# A nanobody against Cytophagales Cas2

The binder, a nanobody (VHH), covered a helix, a neighbouring strand and the loop between them on the CRISPR-associated endoribonuclease Cas2 from Cytophagales. No design here was made or assayed, so all structures and outcomes are computed predictions.

Target sequence, possibly one domain of the protein: MLYLASYDIENDKLRLKVANSLLAAGLERLQRSVFVGTLDDGGQQRLLTEINRYLLDADPAGTQFMLMPLAEAYARKTDWLGHGPPDWTYHCHQALTLII

Starting nanobody: QVQLVESGGGVVQAGGSLRLSCAASGSPVRFLFVAWYRQAPGNVRRLVAAIDLTKDTTNYEDSVRGRFTISRDNAENTVSLQMNSLKPEDTAIYYCNVLIQVLESGAFIISWGQGTQVTVSS

Residues are numbered sequentially along each chain, without an antibody numbering scheme. On the target, the helical surface ran from Gln44 to Asp57 and the strand from Gln64 to Pro69. The nanobody's CDR3 lay along that strand, with backbone hydrogen bonds from Phe108 to target Leu67 and from Ile110 to target Phe65. Framework residues Tyr37, Arg45, Tyr95 and Trp112 covered the helix end and the loop, around target Leu56 and Pro60.

Each variant made one change to the nanobody and was compared with the baseline, the best design up to that point.

## 1. Ser111 to Gly

Changing Ser111 to Gly in CDR3 was predicted to destabilize the complex. The serine had only grazed target Thr63 and Gln64, and the variant could not be placed reliably on the target. Glycine may have loosened the backbone beside the strand pairing.

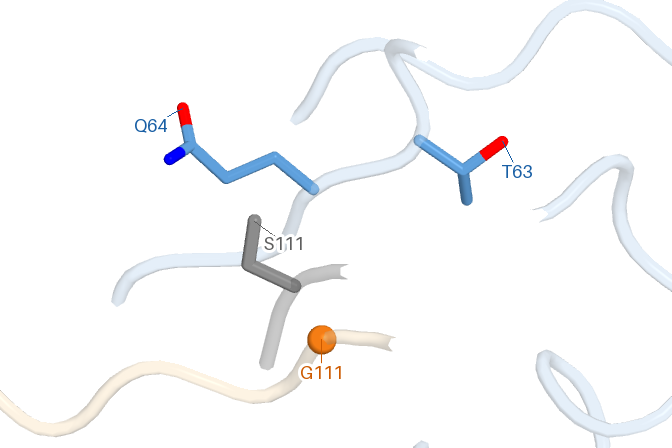
Ser111 to Gly beside target Thr63 and Gln64, with the old side chain in gray, the new residue in orange and target residues in blue. Dashes in these pictures mark polar contacts in a single prediction; the discussion ignores those that don't recur across predictions.

## 2. Ile110 to Phe

With Ile110 changed to Phe, the variant scored far below the baseline. This CDR3 isoleucine had nestled between helix and strand, against target Ile51, Asn52, Leu55 and Phe65. Phenylalanine gave no dependable binding geometry, suggesting that its ring, though hydrophobic, was too large or the wrong shape.

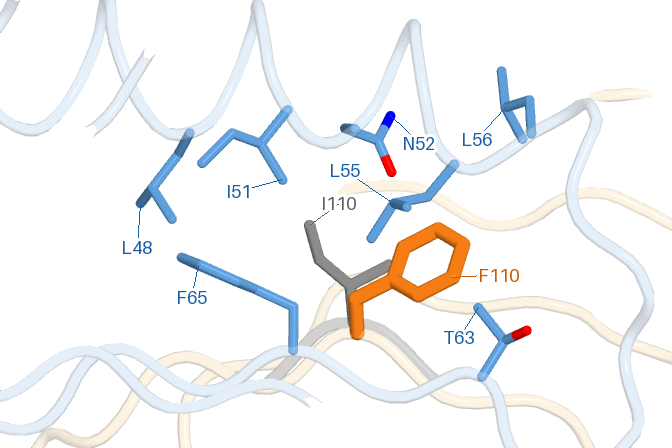
Ile110 to Phe among target Leu48, Ile51, Asn52, Leu55 and Phe65.

## 3. Asn97 to Ser

Asn97 to Ser, at the base of CDR3, scored about level with the baseline, which was kept. Asparagine had brushed target Asn52 and Leu56, while serine brushed only Leu56. Neither small polar residue appeared to contribute much.

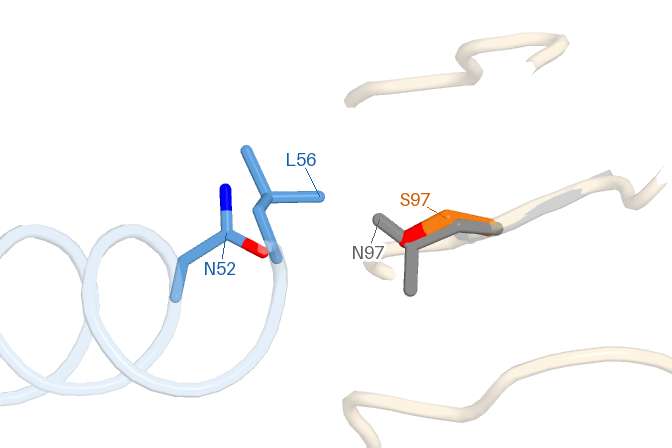
Asn97 to Ser near target Asn52 and Leu56.

## 4. Phe108 to Thr

Phe108 to Thr was predicted to destabilize the complex severely. The CDR3 ring had rested on target Gln44 and Leu48, and the variant's placement was uncertain. Threonine can make the same backbone hydrogen bond, so the likelier loss was the ring's broad nonpolar cover over the helix.

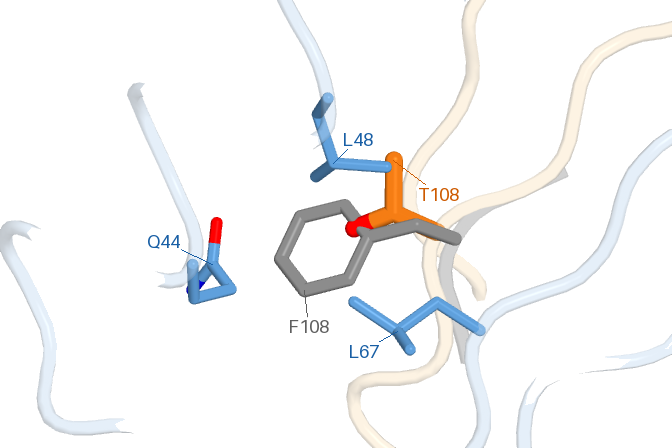
Phe108 to Thr, overlaid on the earlier design's pose, with target Gln44, Leu48 and Leu67.

## 5. Ile110 to Lys

The variant carrying Ile110 to Lys scored below the baseline. No trustworthy arrangement emerged to replace the isoleucine's contacts. A charged amine would probably be costly to bury among target Ile51, Leu55 and Phe65.

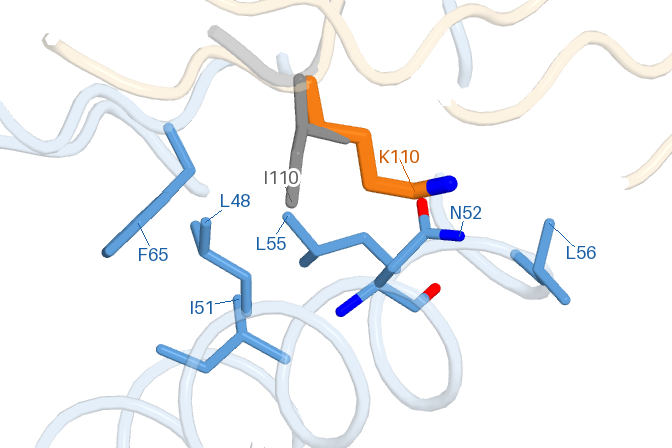
Ile110 to Lys, overlaid on the earlier design's pose, with target Ile51, Asn52, Leu55 and Phe65.

## 6. Ile110 to His

A large destabilization was predicted for Ile110 to His. The nanobody again lacked a well-defined position. Histidine is flat like phenylalanine and also polar, so it plausibly matched neither the shape nor the chemistry of the groove that isoleucine had filled.

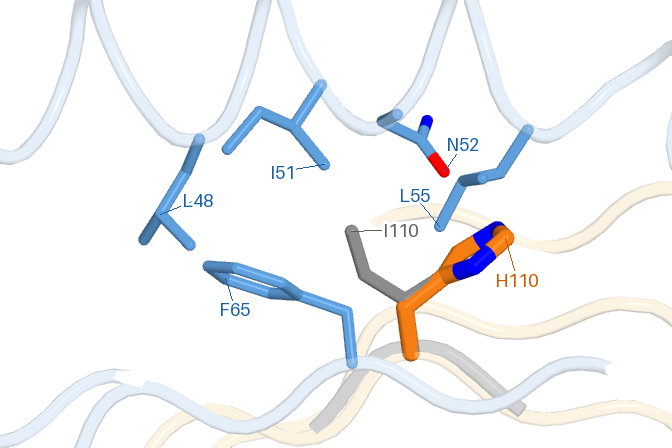
Ile110 to His, overlaid on the earlier design's pose, with target Ile51, Asn52, Leu55 and Phe65.

## 7. Ile110 to Val

Ile110 to Val scored below the baseline. Valine keeps isoleucine's branching and hydrophobicity and is just one carbon smaller, yet the modelled complex was unreliable. That carbon may have been needed to fill the space between the target's helix and strand.

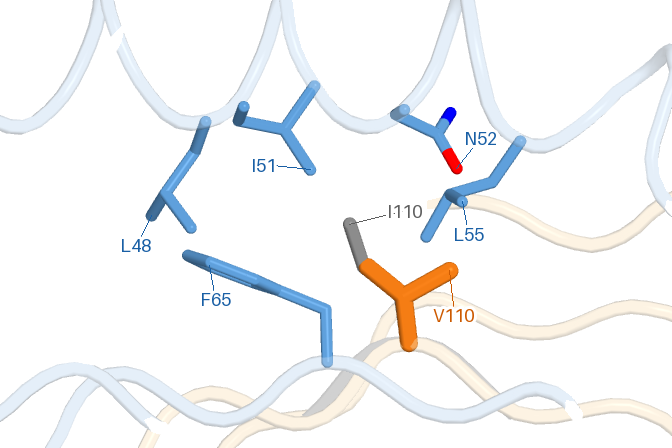
Ile110 to Val among target Leu48, Ile51, Asn52, Leu55 and Phe65.

## 8. Asn97 to Asp

Changing Asn97 to Asp was predicted to destabilize the complex. Asparagine's contacts with target Asn52 and Leu56 had been light, and the variant's own could not be established. Since aspartate is nearly the same shape and neutral serine was tolerated, negative charge beside a leucine-rich surface was the likely problem.

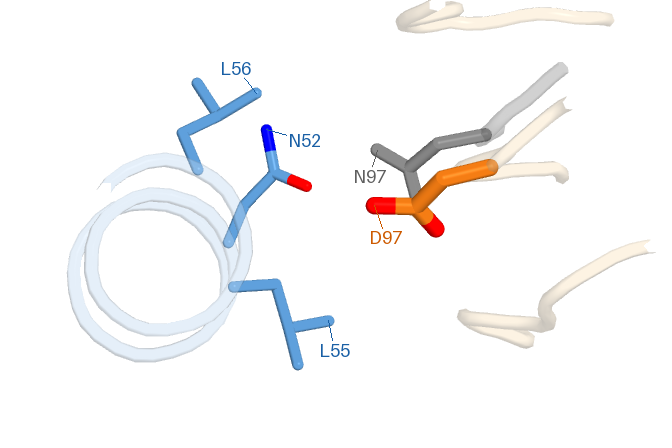
Asn97 to Asp near target Asn52, Leu55 and Leu56.

## 9. Phe33 to Gln

Phe33 to Gln, in CDR1, left the predicted stability essentially unchanged and was not kept. The ring had leaned on target Leu56, whereas glutamine hydrogen-bonded to target Asn52. Either the exchange was roughly even or neither contact mattered much.

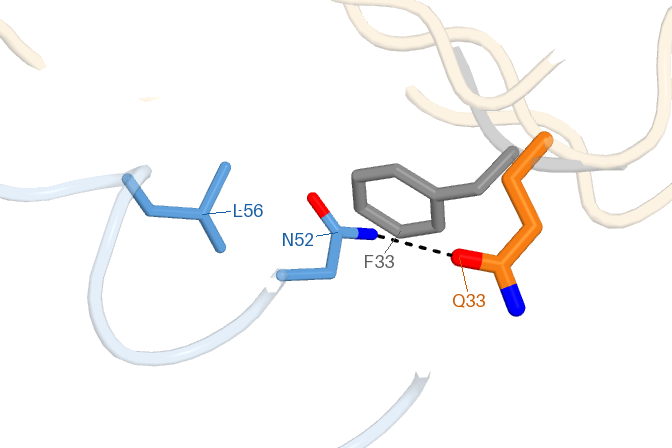
Phe33 to Gln near target Asn52 and Leu56.

## 10. Ile110 to Tyr

With Ile110 changed to Tyr, the score fell far below the baseline's. The isoleucine's close fit gave way to an uncertain placement. Tyrosine adds a hydroxyl to phenylalanine's bulk, and the result reinforced the inference that this groove had no room for a ring.

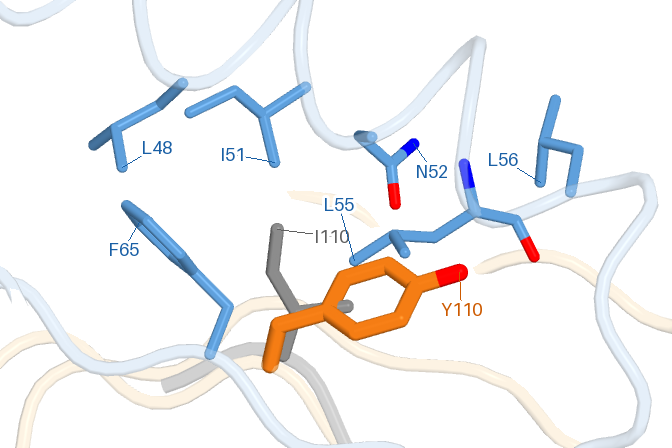
Ile110 to Tyr among target Ile51, Asn52, Leu55, Leu56 and Phe65.

## 11. Phe33 to Leu

Phe33 to Leu was predicted to stabilize the complex, and this variant became the baseline. Leucine gave up the ring's contact with target Leu56 and only skimmed target Asn52, so the contacts did not explain the gain. A smaller, still nonpolar side chain may have sat more comfortably than either phenylalanine or glutamine.

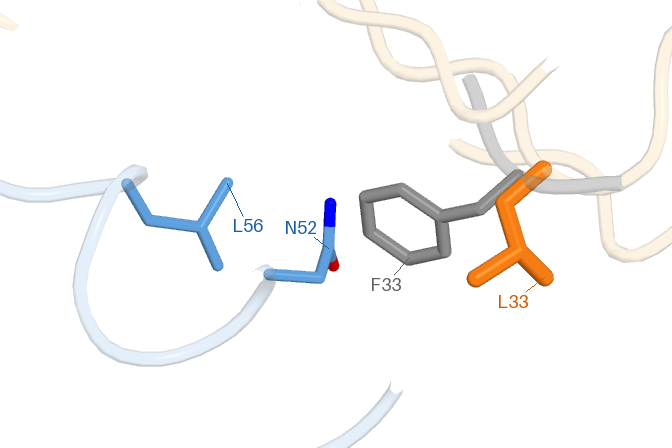
Phe33 to Leu near target Asn52 and Leu56.

## 12. Pro28 to Ile

Pro28 to Ile, in CDR1, scored far below the new baseline. The proline had made no lasting contact with the target, yet the variant had no reliable docking position. The effect was presumably indirect, perhaps because proline's rigid backbone had held CDR1 in shape.

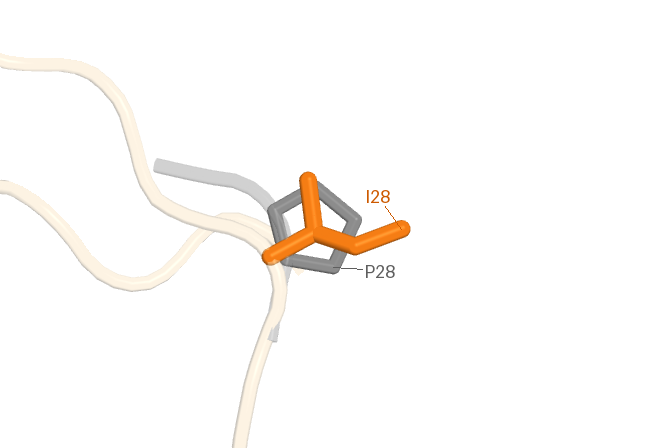
Pro28 to Ile, with no target residue near enough to draw.

## 13. Ala107 to Gly

Changing Ala107 to Gly in CDR3 was predicted to destabilize the complex greatly. The alanine had sat against target Met68, and the variant's interface was poorly defined. Glycine removes the methyl group and frees the backbone just ahead of the strand pairing, and either effect could have been responsible.

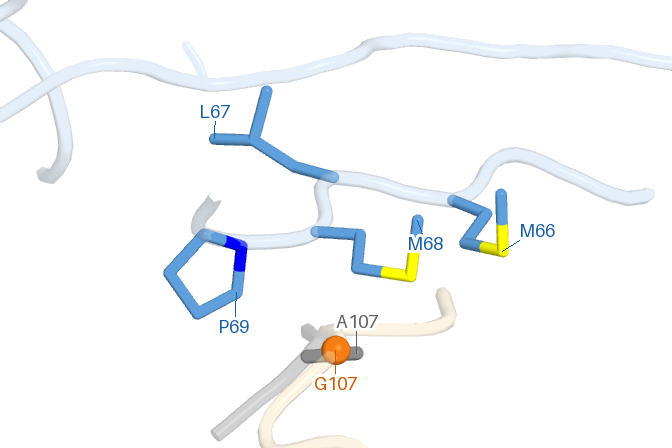
Ala107 to Gly beside target Met66, Leu67, Met68 and Pro69.

## 14. Leu99 to Tyr

Leu99 to Tyr, in CDR3, scored below the baseline. Tyrosine pressed on target Leu48, which leucine had only grazed. Elsewhere, nanobody Val2 gained a backbone hydrogen bond to target Gln64, and Arg45 formed a salt bridge with target Asp59.

However, nanobody Ile110 traded target Ile51 and Leu55 for Leu48, and Tyr95 lost target Pro60. The larger ring seemed to have shifted the interface, costing more in existing packing than the new contacts returned.

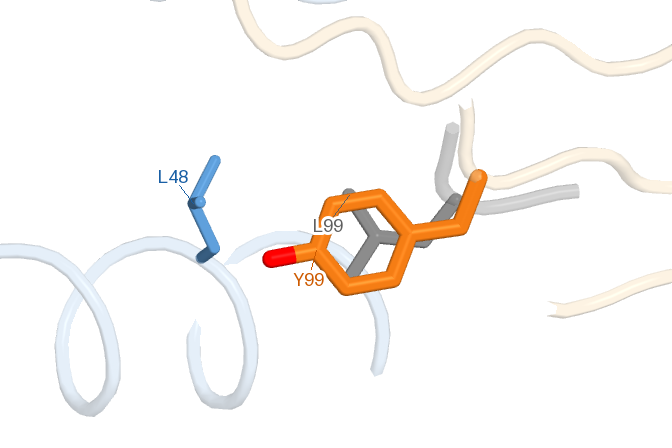
Leu99 to Tyr beside target Leu48.

## 15. Leu53 to Phe

Leu53 to Phe, in CDR2, scored above the baseline and was carried forward with Leu33. Neither side chain touched the target consistently. A backbone hydrogen bond appeared between nanobody Val2 and target Gln64, but it had also appeared in the lower-scoring Tyr99 variant. The contacts therefore left the gain largely unexplained.

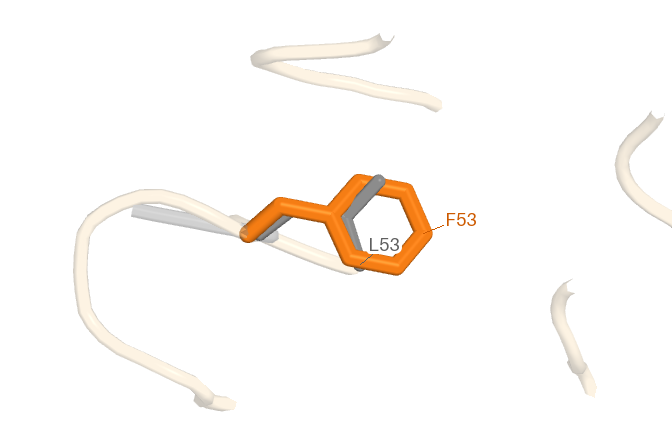
Leu53 to Phe, with no target residue near enough to draw.

## 16. Ile110 to Tyr

Ile110 to Tyr, now alongside Leu33 and Phe53, was predicted to destabilize the complex severely. Isoleucine had still been lodged against target Ile51, Asn52, Leu55 and Phe65, and tyrosine again left the placement in doubt. The changes in CDR1 and CDR2 had apparently made the groove no more accommodating.

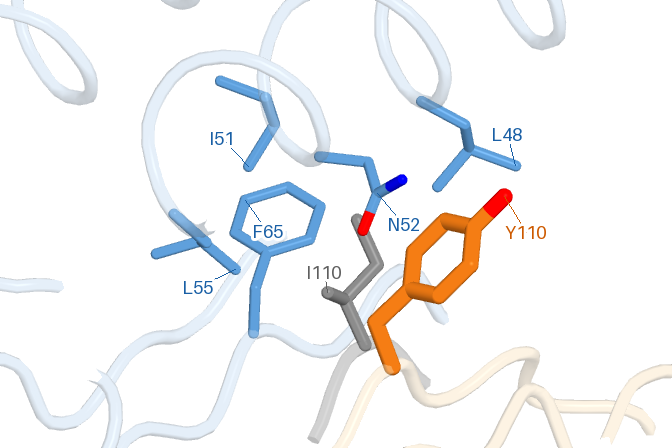
Ile110 to Tyr among target Leu48, Ile51, Asn52, Leu55 and Phe65.

## 17. Asn97 to His

Stabilization of the complex was predicted for Asn97 to His, which joined the baseline. Where asparagine had made only glancing contacts, histidine hydrogen-bonded to target Asn52 and lay against target Leu55 and Leu56.

Its ring offers both polar nitrogens and a flat packing face, which probably suited this mixed patch. It could reach further than serine and avoided aspartate's negative charge, although those were tried on an earlier baseline.

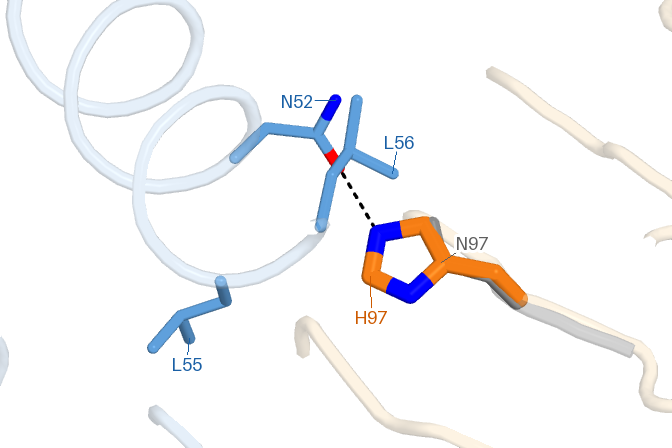
Asn97 to His beside target Asn52, Leu55 and Leu56.

## 18. Lys55 to Arg

Lys55 to Arg, in the nanobody's CDR2, scored about the same as the baseline and was not adopted. Both side chains are positively charged, and neither engaged the target steadily.

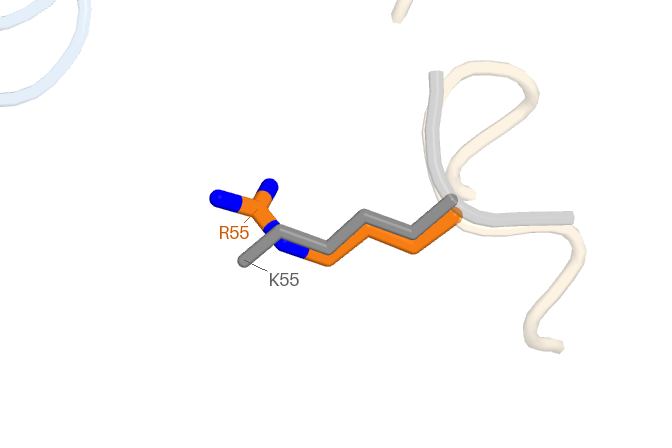
Lys55 to Arg, with no target residue near enough to draw.

## 19. Ile100 to Leu

Ile100 to Leu made no clear difference to the predicted stability, so the baseline stood. Although in CDR3, neither residue had persistent target contacts, which probably left the position indifferent to the altered branching.

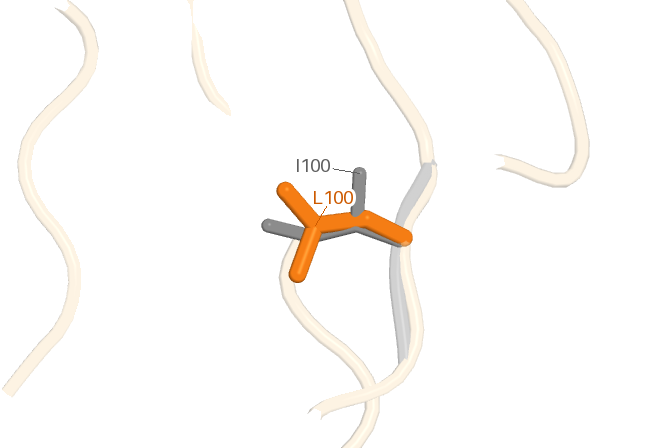
Ile100 to Leu, with no target residue near enough to draw.

## The final design

The best design carried Phe33 to Leu, Leu53 to Phe and Asn97 to His. It scored far above the starting nanobody, and its interface was predicted with confidence.

Final sequence: QVQLVESGGGVVQAGGSLRLSCAASGSPVRFLLVAWYRQAPGNVRRLVAAIDFTKDTTNYEDSVRGRFTISRDNAENTVSLQMNSLKPEDTAIYYCHVLIQVLESGAFIISWGQGTQVTVSS

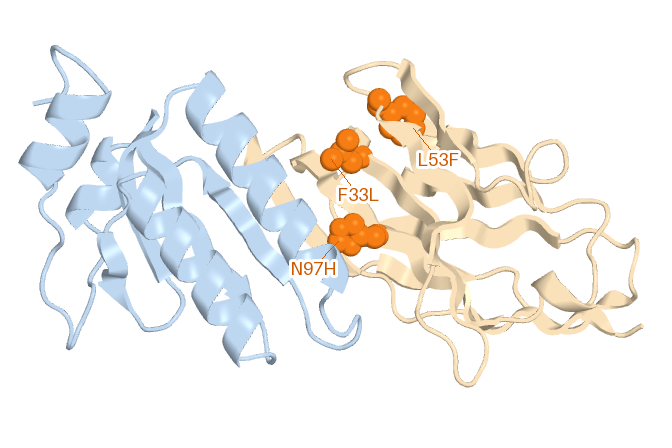
The whole final complex, with the target in pale blue, the nanobody in pale orange and the changed side chains as orange spheres.

## What the predictions favor against Cas2

The predictions favored a CDR3 that paired with the target strand at Phe65 and Leu67 while packing against the helix. Nanobody position 110 called for isoleucine: valine and lysine scored lower, and rings far lower. Phe108 supplied a broad nonpolar face for target Gln44 and Leu48, and Ala107 a small one for target Met68. Position 97 did best with histidine, which combined hydrogen bonding to target Asn52 with packing on Leu55 and Leu56.

Nanobody Ile109 covered target Gln64 and Met66, while Tyr37, Arg45, Tyr95 and Trp112 held the helix end and loop, but none of these was varied. Leucine at nanobody position 33 and phenylalanine at 53 were favored for reasons the contacts did not reveal.

Besides replacing Ile110, the nanobody changes to avoid were glycine at 107 or 111, threonine at 108, aspartate at 97, tyrosine at 99 and isoleucine in place of Pro28. Added contacts were not enough when they came at the expense of packing in the groove between helix and strand.